# Side-chain replacements in a minibinder against YolI

The target is the bacterial putative tautomerase YolI.

Target sequence: MPLLMIDTIRGQYDETELRRLMDAVQDAVVDAFGVPDTDRYQILTQHEPFELVALDTGLGIQRSARLVIVRVTSKERPQDAKVALYRALARTLHERLGIQGNDLVVSITENGDADWSFGQGEAQFLTGAL

Starting binder sequence: RRLKIFQSDYGGKIYKYEEPDSTHFYFQIGDRYFYLRRYRDGRKERRELSREEFDRIIRELEAQ

This is the structural model for those sequences.
């Protein structure tokens, strides 16, 4: 089960492009993690330019204003699935939106069954409803 | 055509089958069974399957 936070700089994408971005991110997650397509929880945020800062960690990667940061909260995944996700995101965002790999940053935080509530004040992975 | 099988977060499996122009997904949520076809352009077709149809399709895919 992934929760996706998608961070962009305001003014770089119109609504049609942002919807395509959200769809592309979802498709990459489905491909790499093998989740049902009904497992879709996304929060898109458009930041003023000064509110979103990404340097290059000394890797020589030049960012542009089309920067996209994808933060993934997910139940545990194998290392190879995580690596596949980074590649699927880079490929899919490039193919559908022309986003360069230099402008994609991804970070994953893993959690467990007890860390989700999908409503009603219940932990559906613990009650057996999921 | 390549079949990939994932462990679901729900204790079951998800079957991914790739074709040149589309990707097929077969999955179970609870006691319900589903099919998703995603085309290269992002178009999607989704259908609920009976248990019997799901089992038949999986047997055919695994026999390849």
């Amino acid at each position: 089960m992934p929760l996706l936070m998608i961070d962009t700089i305001r003014g770089q994408y119109d609504e049609t492009e942002l919807r395509r971005l959200m769809d592309a991110v979802q498709d990459a997650v489905v491909d790499a993690f093998g989740v049902p397509d009904t497992d879709r929880y996304q929060i898109l945020t458009q930041h003023e330019p000064f509110e979103l800062v990404a340097l290059d960690t000394g890797l020589g990667i030049q960012r542009s204003a089309r920067l996209v940061i994808v933060r993934v909260t997910s139940k545990e995944r194998p290392q190879d699935a995580k690596v596949a996700l980074y590649r699927a995101l880079a490929r899919t965002l490039h193919e559908r939106l022309g986003i360069q790999g230099n402008d994609l940053v991804v970070s994953i935080t893993e959690n467990g069954d007890a860390d989700w509530s999908f409503g009603q004040g219940e932990a559906q992975f613990l009650t057996g409803a999921l | 055509r390549r079949l990939k099988i994932f462990q679901s977060d729900y204790g079951g499996k998800i079957y991914k089958y790739e074709e040149p122009d589309s990707t097929h997904f077969y999955f179970q949520i609870g006691d319900r069974y589903f099919y998703l076809r995603r085309y290269r352009d992002g178009r999607k077709e989704r259908r609920e399957l009976s248990r019997e149809e799901f089992d038949r399709i999986i047997r055919e895919l695994e026999a390849q």

All structures and outcomes here come from a structural model, so they are plausible predictions that no experiment has checked.

## p.Tyr10Phe and p.Phe27Leu

With p.Tyr10Phe in a binder loop and p.Phe27Leu in strand 3, computed binding goes down relative to the starting design, our first reference. The variant gives up a hydroxyl and an aromatic ring. Neither design has a reliable placement on the target, so no contact explains the difference.

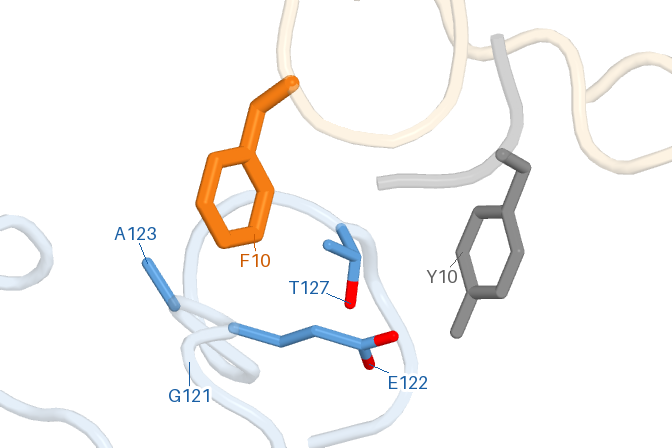
p.Tyr10Phe near target Glu122 and Thr127, with the old binder superposed on the new pose; old side chains are gray, new ones orange and target residues blue. In every panel, a dashed line is a polar contact in that particular model; a bond that most other predictions lack is treated as absent in the text.

## p.Tyr10Val and p.Leu36Thr

Pairing p.Tyr10Val with p.Leu36Thr, in strand 4, gives a predicted loss. Both side chains become smaller and beta-branched, but the docking remains uncertain and their effects cannot be separated.

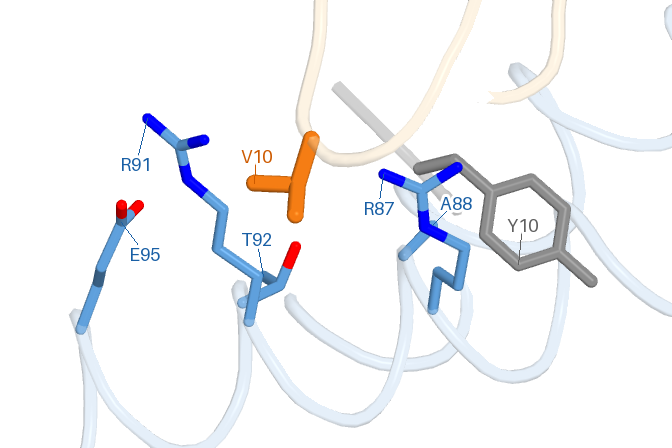
p.Tyr10Val near target Arg87, Arg91 and Glu95, old binder superposed on the new pose.

## p.Asp9Asn

The loop replacement p.Asp9Asn makes the design less likely to bind, by the model. Asparagine keeps the shape of aspartate without its charge, so the charge may matter, though no dependable pose shows a partner.

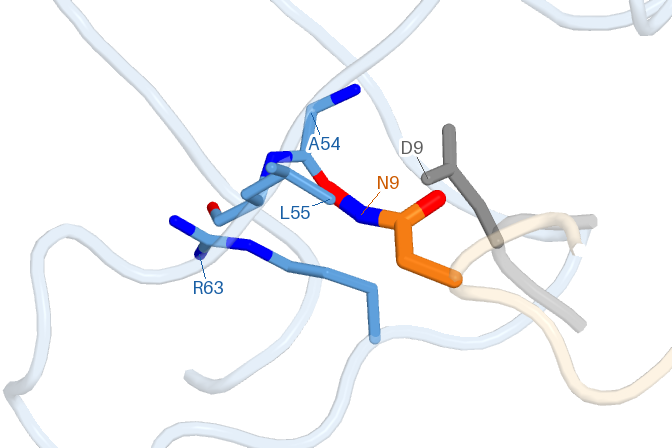
p.Asp9Asn near target Ala54, Leu55 and Arg63, old binder superposed on the new pose.

## p.Lys16Ala and p.Arg38Lys

Together, p.Lys16Ala in strand 2 and p.Arg38Lys in strand 4 are expected to reduce affinity. One removes a positive charge and the other trades guanidinium for an amine. With the binder still unplaced, the cause is unclear.

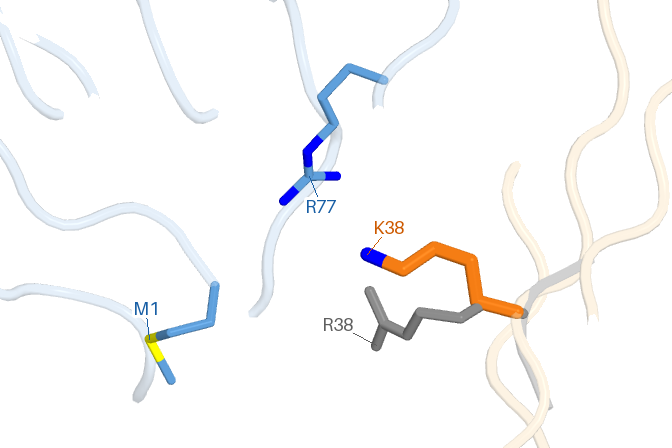
p.Arg38Lys near target Met1 and Arg77, old binder superposed on the new pose.

## p.Arg38Phe

For p.Arg38Phe alone, computed binding falls. A flexible cation becomes a nonpolar ring, and there are no trustworthy contacts to compare.

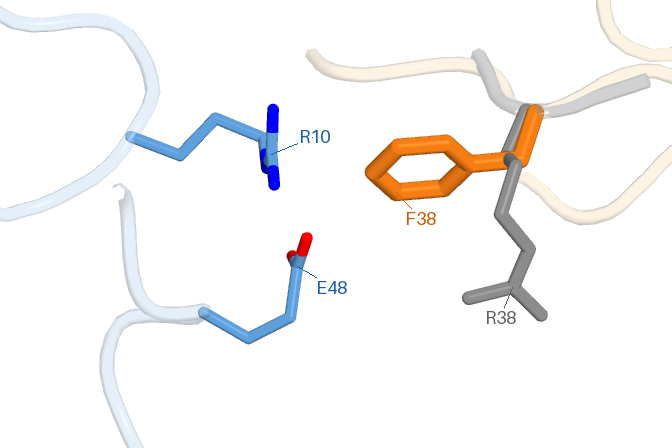
p.Arg38Phe near target Arg10 and Glu48, old binder superposed on the new pose.

## p.Tyr10Leu

A predicted loss follows p.Tyr10Leu. The binding mode is still undefined, but this single replacement suggests that an aliphatic side chain cannot stand in for the loop's tyrosine.

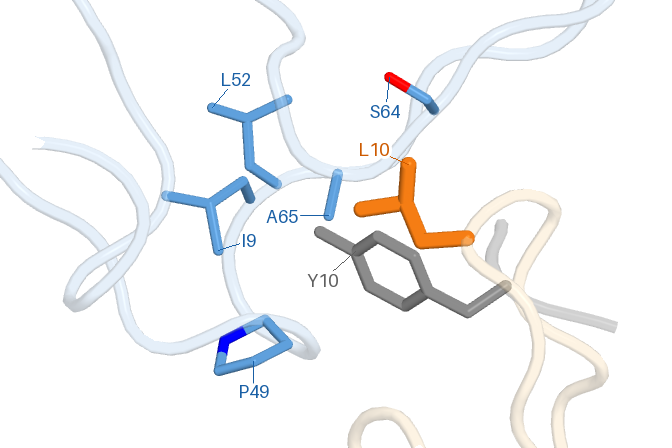
p.Tyr10Leu near target Ile9, Pro49 and Leu52, old binder superposed on the new pose.

## p.Phe25Tyr and p.Ile29Tyr

With p.Phe25Tyr and p.Ile29Tyr, both in strand 3, the model finds binding less likely. The added tyrosines bring no settled pose, and neither can be singled out.

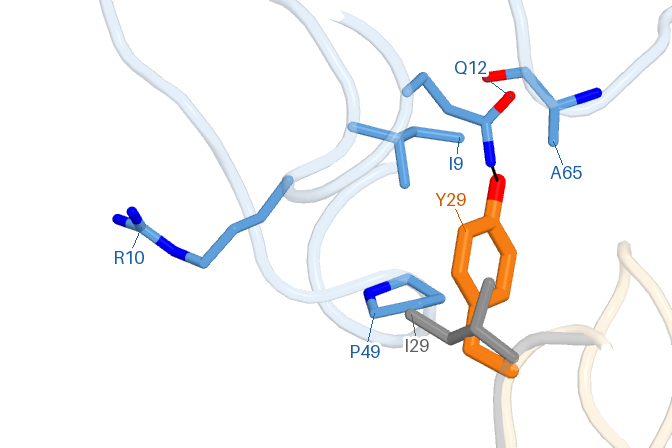
p.Ile29Tyr near target Ile9, Arg10 and Pro49, old binder superposed on the new pose.

## p.Phe25Pro

The replacement p.Phe25Pro is expected to reduce affinity. Proline lacks the backbone NH used in strand pairing and may disturb the sheet, though there is no reliable complex to confirm this. The starting design remains the reference.

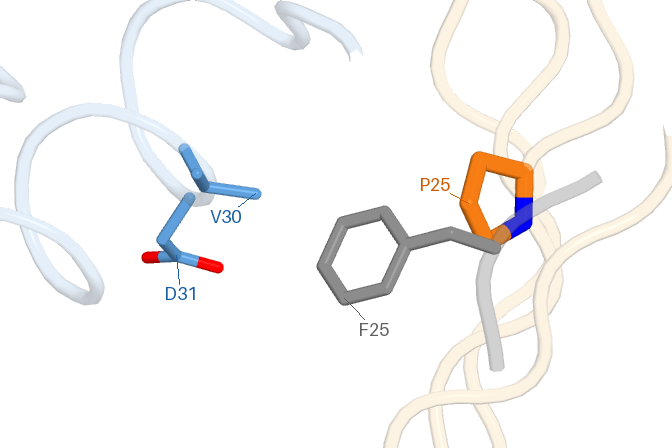
p.Phe25Pro with target Val30 and Asp31.

## p.Phe27Tyr

With p.Phe27Tyr, the modelled interface improves greatly. The binder now takes up a well-defined position, with Tyr27 lying against target Pro36. Aromatic rings pack well on proline, but phenylalanine has a ring too, and no hydrogen bond to the target appears for the new hydroxyl. The contacts therefore do not fully explain so large an effect. This variant becomes the reference.

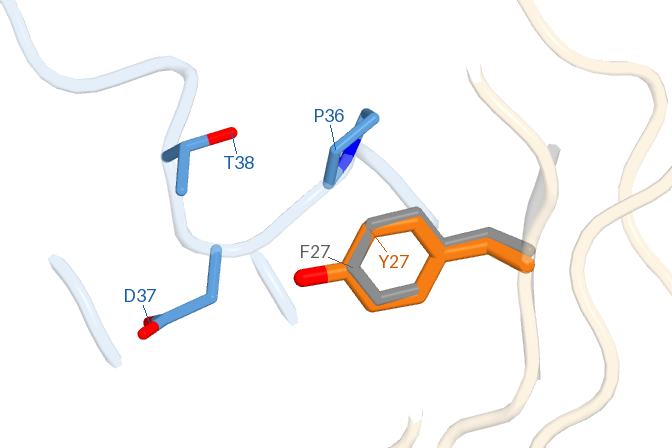
p.Phe27Tyr with target Pro36, Asp37 and Thr38.

## p.Leu36Tyr

Adding p.Leu36Tyr brings a predicted gain. Binder Leu36 rests against target Asp37; tyrosine keeps that contact, and binder Arg46 now touches Asp37 as well. A broad ring with a polar edge is probably a better neighbour for a carboxylate than leucine is. The new reference carries both Tyr27 and Tyr36.

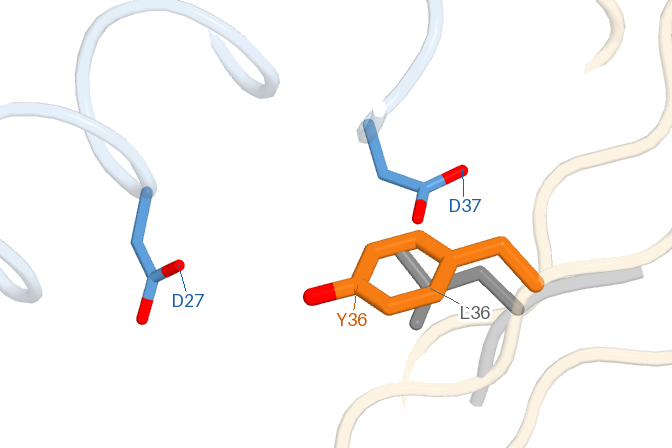
p.Leu36Tyr with target Asp27 and Asp37.

## p.Asp9Glu and p.Phe25Tyr

When p.Asp9Glu is combined with p.Phe25Tyr, computed binding drops sharply. In the reference, binder Asp9 touches target Met1 and forms a salt bridge with Arg77, despite the like charge of Asp39 nearby, while binder Phe25 sits on target Val30. The variant has no settled pose. Glutamate's extra methylene may misplace the charge, but the hydroxyl at position 25 could also be responsible.

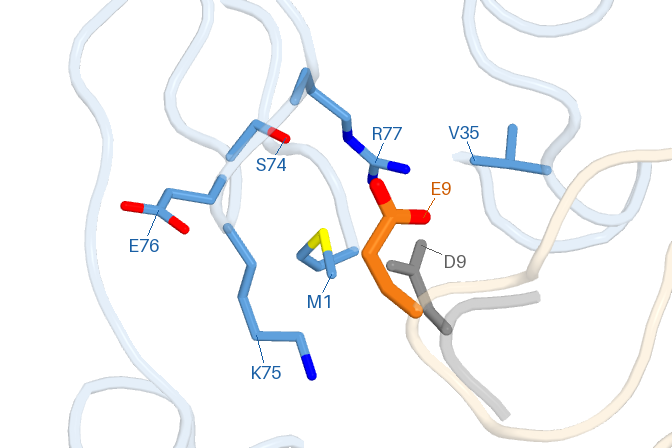
p.Asp9Glu near target Met1, Lys75 and Arg77, superposed on the reference pose.

## p.Asp9Tyr and p.Arg38Asp

The pair p.Asp9Tyr and p.Arg38Asp produces a large predicted loss, and the placement becomes uncertain. In the reference, binder Arg38 lies against target Asp27 and forms a salt bridge with Asp31, although target Arg96 is close. Aspartate here would face two acids, while tyrosine at binder position 9 cannot form the salt bridge to target Arg77. Either could account for the result.

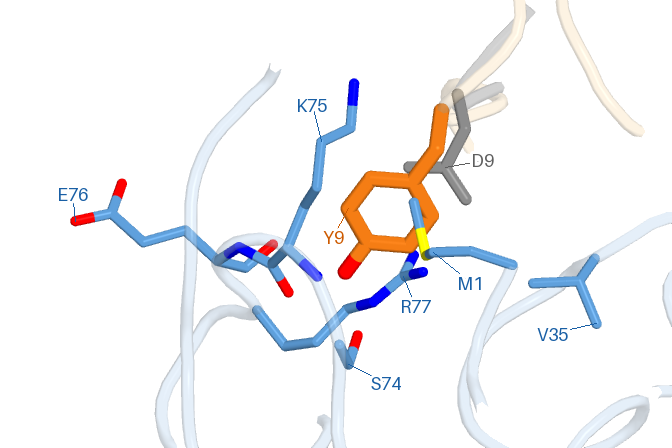
p.Asp9Tyr near target Met1, Lys75 and Arg77, superposed on the reference pose.

## p.Gly42Leu

With p.Gly42Leu, in strand 5, the design is far less likely to bind, by the model. Binder Gly42 makes no consistent contact with the target, so lost contacts at this position cannot explain why the pose dissolves. Perhaps the backbone needs a conformation that favors glycine, or there is no room for leucine.

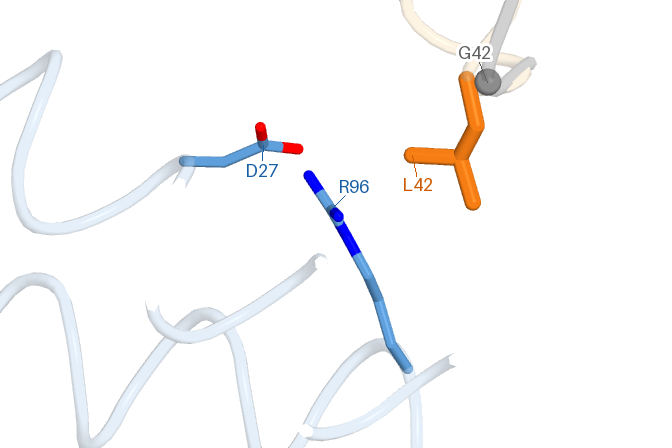
p.Gly42Leu near target Asp27 and Arg96, superposed on the reference pose.

## p.Ile14Val and p.Phe25Trp

Making p.Ile14Val in strand 2 together with p.Phe25Trp is expected to enhance affinity. Binder Ile14 covers target Gly34, Val35 and Pro36, whereas valine only grazes Gly34. Meanwhile, the larger indole at binder position 25 keeps the contact with target Val30 and extends to Asp31. An unfavorable approach between binder Lys44 and target Arg40 also disappears.

Wider coverage of the target helix may outweigh the packing given up, or the smaller valine may let the binder settle differently; the variant does not separate these effects. Both replacements join Tyr27 and Tyr36 in the reference.

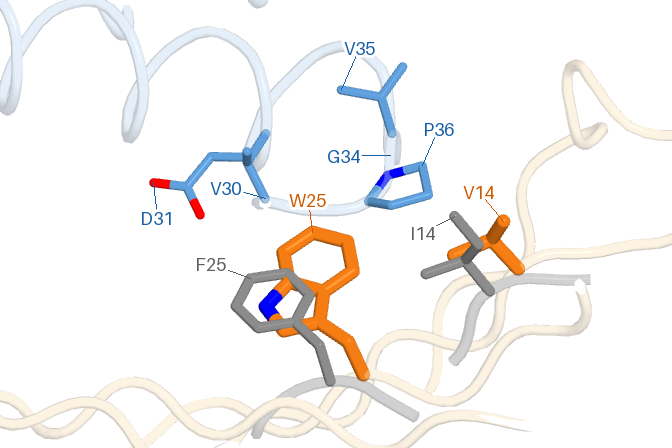
p.Phe25Trp and p.Ile14Val with target Val30, Asp31, Gly34, Val35 and Pro36.

## p.Asp9Tyr and p.Arg38Lys

On this background, p.Asp9Tyr with p.Arg38Lys sends computed binding steeply down, leaving no reliable pose. In the reference, binder Asp9 retains its salt bridge to target Arg77, hydrogen-bonds to the Met1 backbone, and meets Lys75 through packing and a backbone hydrogen bond. Tyrosine is unlikely to fit that network. Lysine preserves the charge at binder position 38 but may not reproduce arginine's reach to target Asp31; its share of the loss is unknown.

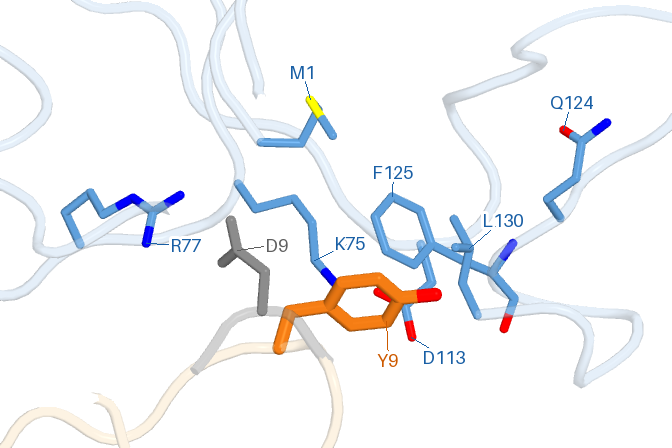
p.Asp9Tyr near target Met1, Lys75, Arg77 and Phe125, superposed on the reference pose.

## p.Arg38Tyr

The modelled interface deteriorates severely with p.Arg38Tyr alone, and the binder loses its defined position. Tyrosine might pack near target Asp27, but it cannot replace the salt bridge to Asp31. Removing the like charge beside target Arg96 evidently does not compensate. This is the most direct evidence that the acidic face of the helix favors arginine.

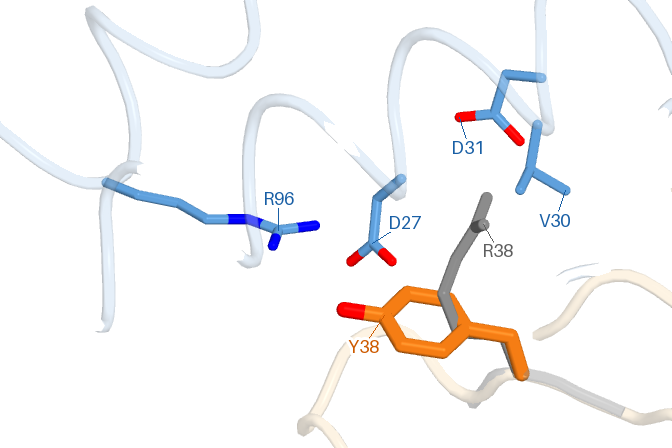
p.Arg38Tyr near target Asp27, Asp31 and Arg96, superposed on the reference pose.

## p.Asp9Pro and p.Tyr36Ala

Combining p.Asp9Pro with p.Tyr36Ala is expected to reduce affinity greatly, and the docking is again unresolved. Proline removes the carboxylate that pairs with target Arg77 and constrains the loop that meets Met1 and Lys75. Alanine removes the ring lying on target Asp37. With both sites altered, neither can take the whole blame.

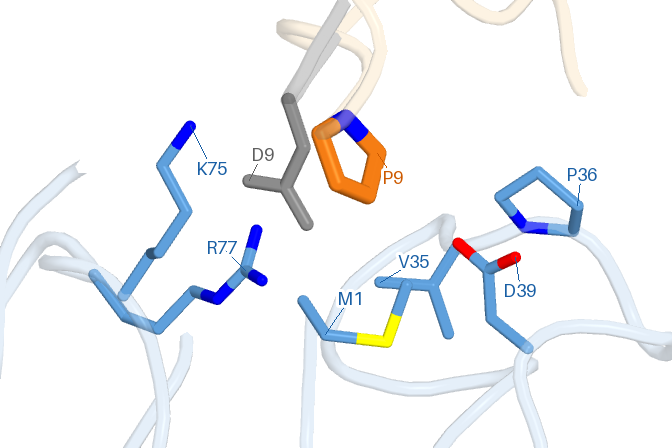
p.Asp9Pro near target Met1, Asp39, Lys75 and Arg77, superposed on the reference pose.

## p.Tyr27Glu

A large predicted loss accompanies p.Tyr27Glu. The ring that covers target Pro36 is gone, and so is any clear pose. Glutamate offers little flat surface and would bring negative charge toward a target loop that already holds Asp37 and Asp39. Since phenylalanine also fares much worse than tyrosine, the position seems to need both ring and hydroxyl.

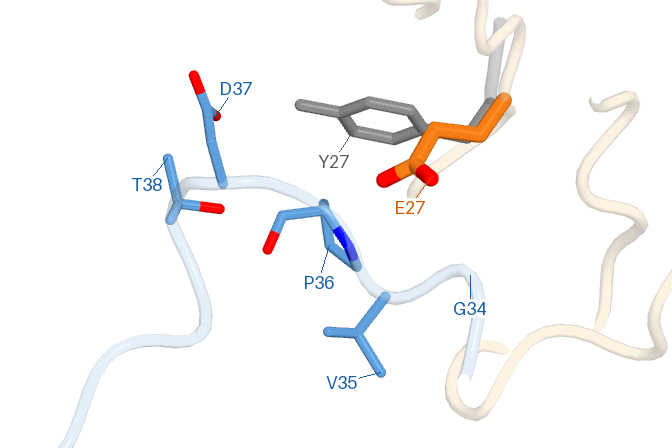
p.Tyr27Glu with the target loop from Gly34 to Thr38.

## p.Lys16Gly

With p.Lys16Gly, computed binding goes down. Binder Lys16 hydrogen-bonds to the backbone of target Asp31, whereas glycine makes no lasting contact. Binder Phe6 gains packing against target Ala32, and binder Val14 against Gly34, but apparently too little to compensate. Glycine may also loosen the strand. The reference keeps its lysine.

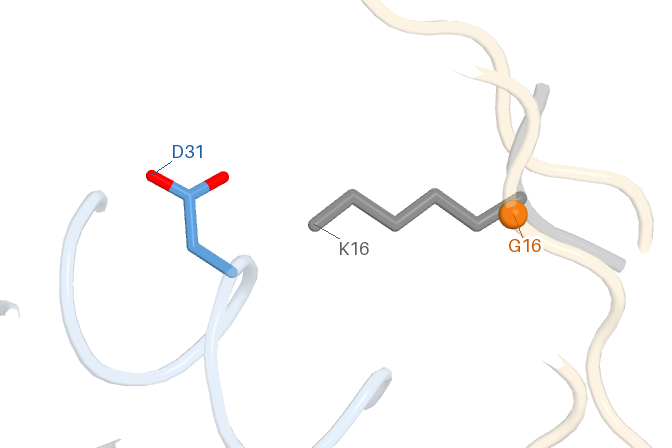
p.Lys16Gly with target Asp31.

## What YolI asks of a binder

The best design overall carries p.Ile14Val, p.Phe25Trp, p.Tyr27 in place of phenylalanine (p.Phe27Tyr) and p.Leu36Tyr. It has a well-defined modelled interface and is predicted to bind far better than the starting design.

Final binder sequence: RRLKIFQSDYGGKVYKYEEPDSTHWYYQIGDRYFYYRRYRDGRKERRELSREEFDRIIRELEAQ

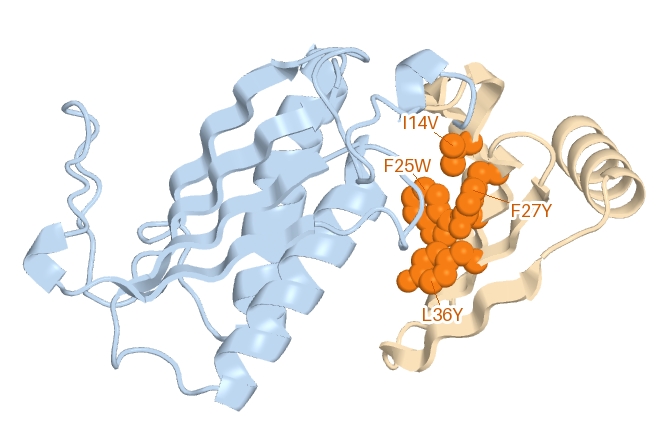
The final complex, with the target pale blue, the binder pale orange and the side chains that differ from the start as orange spheres.

The predictions favor aromatic side chains on the binder's sheet, laid over the target's helix and following loop from Val30 to Asp37. Tyr27, on target Pro36, makes the largest difference. Tyr36 suits target Asp37, and Trp25 covers target Val30 and Asp31, though it is only tested together with Val14. Binder Phe6, never varied, packs against target Phe33 and Gly34.

Around these rings, the model favors positive charges facing the target's acids. Binder Arg38 pairs with Asp31, Lys44 with Asp27 and Arg46 with Asp37, although the last two binder residues are never replaced. Binder Lys16 adds its hydrogen bond to the target's Asp31 backbone.

In the binder's loop, the predictions favor a short acid at position 9, facing target Arg77 beside Met1 and Lys75. They also favor tyrosine at position 10, which hydrogen-bonds to target Asp39 and packs against it, Pro36, Phe125 and Leu130. Every variant altering either position is a predicted loss, though many carry a second replacement and those at position 10 all precede a defined pose.

The changes to avoid, by the model, are an acid at binder position 27, loss of arginine at 38, proline at 25, glycine at 16, and bulk in place of Gly42, even though that glycine has no steady hold on the target.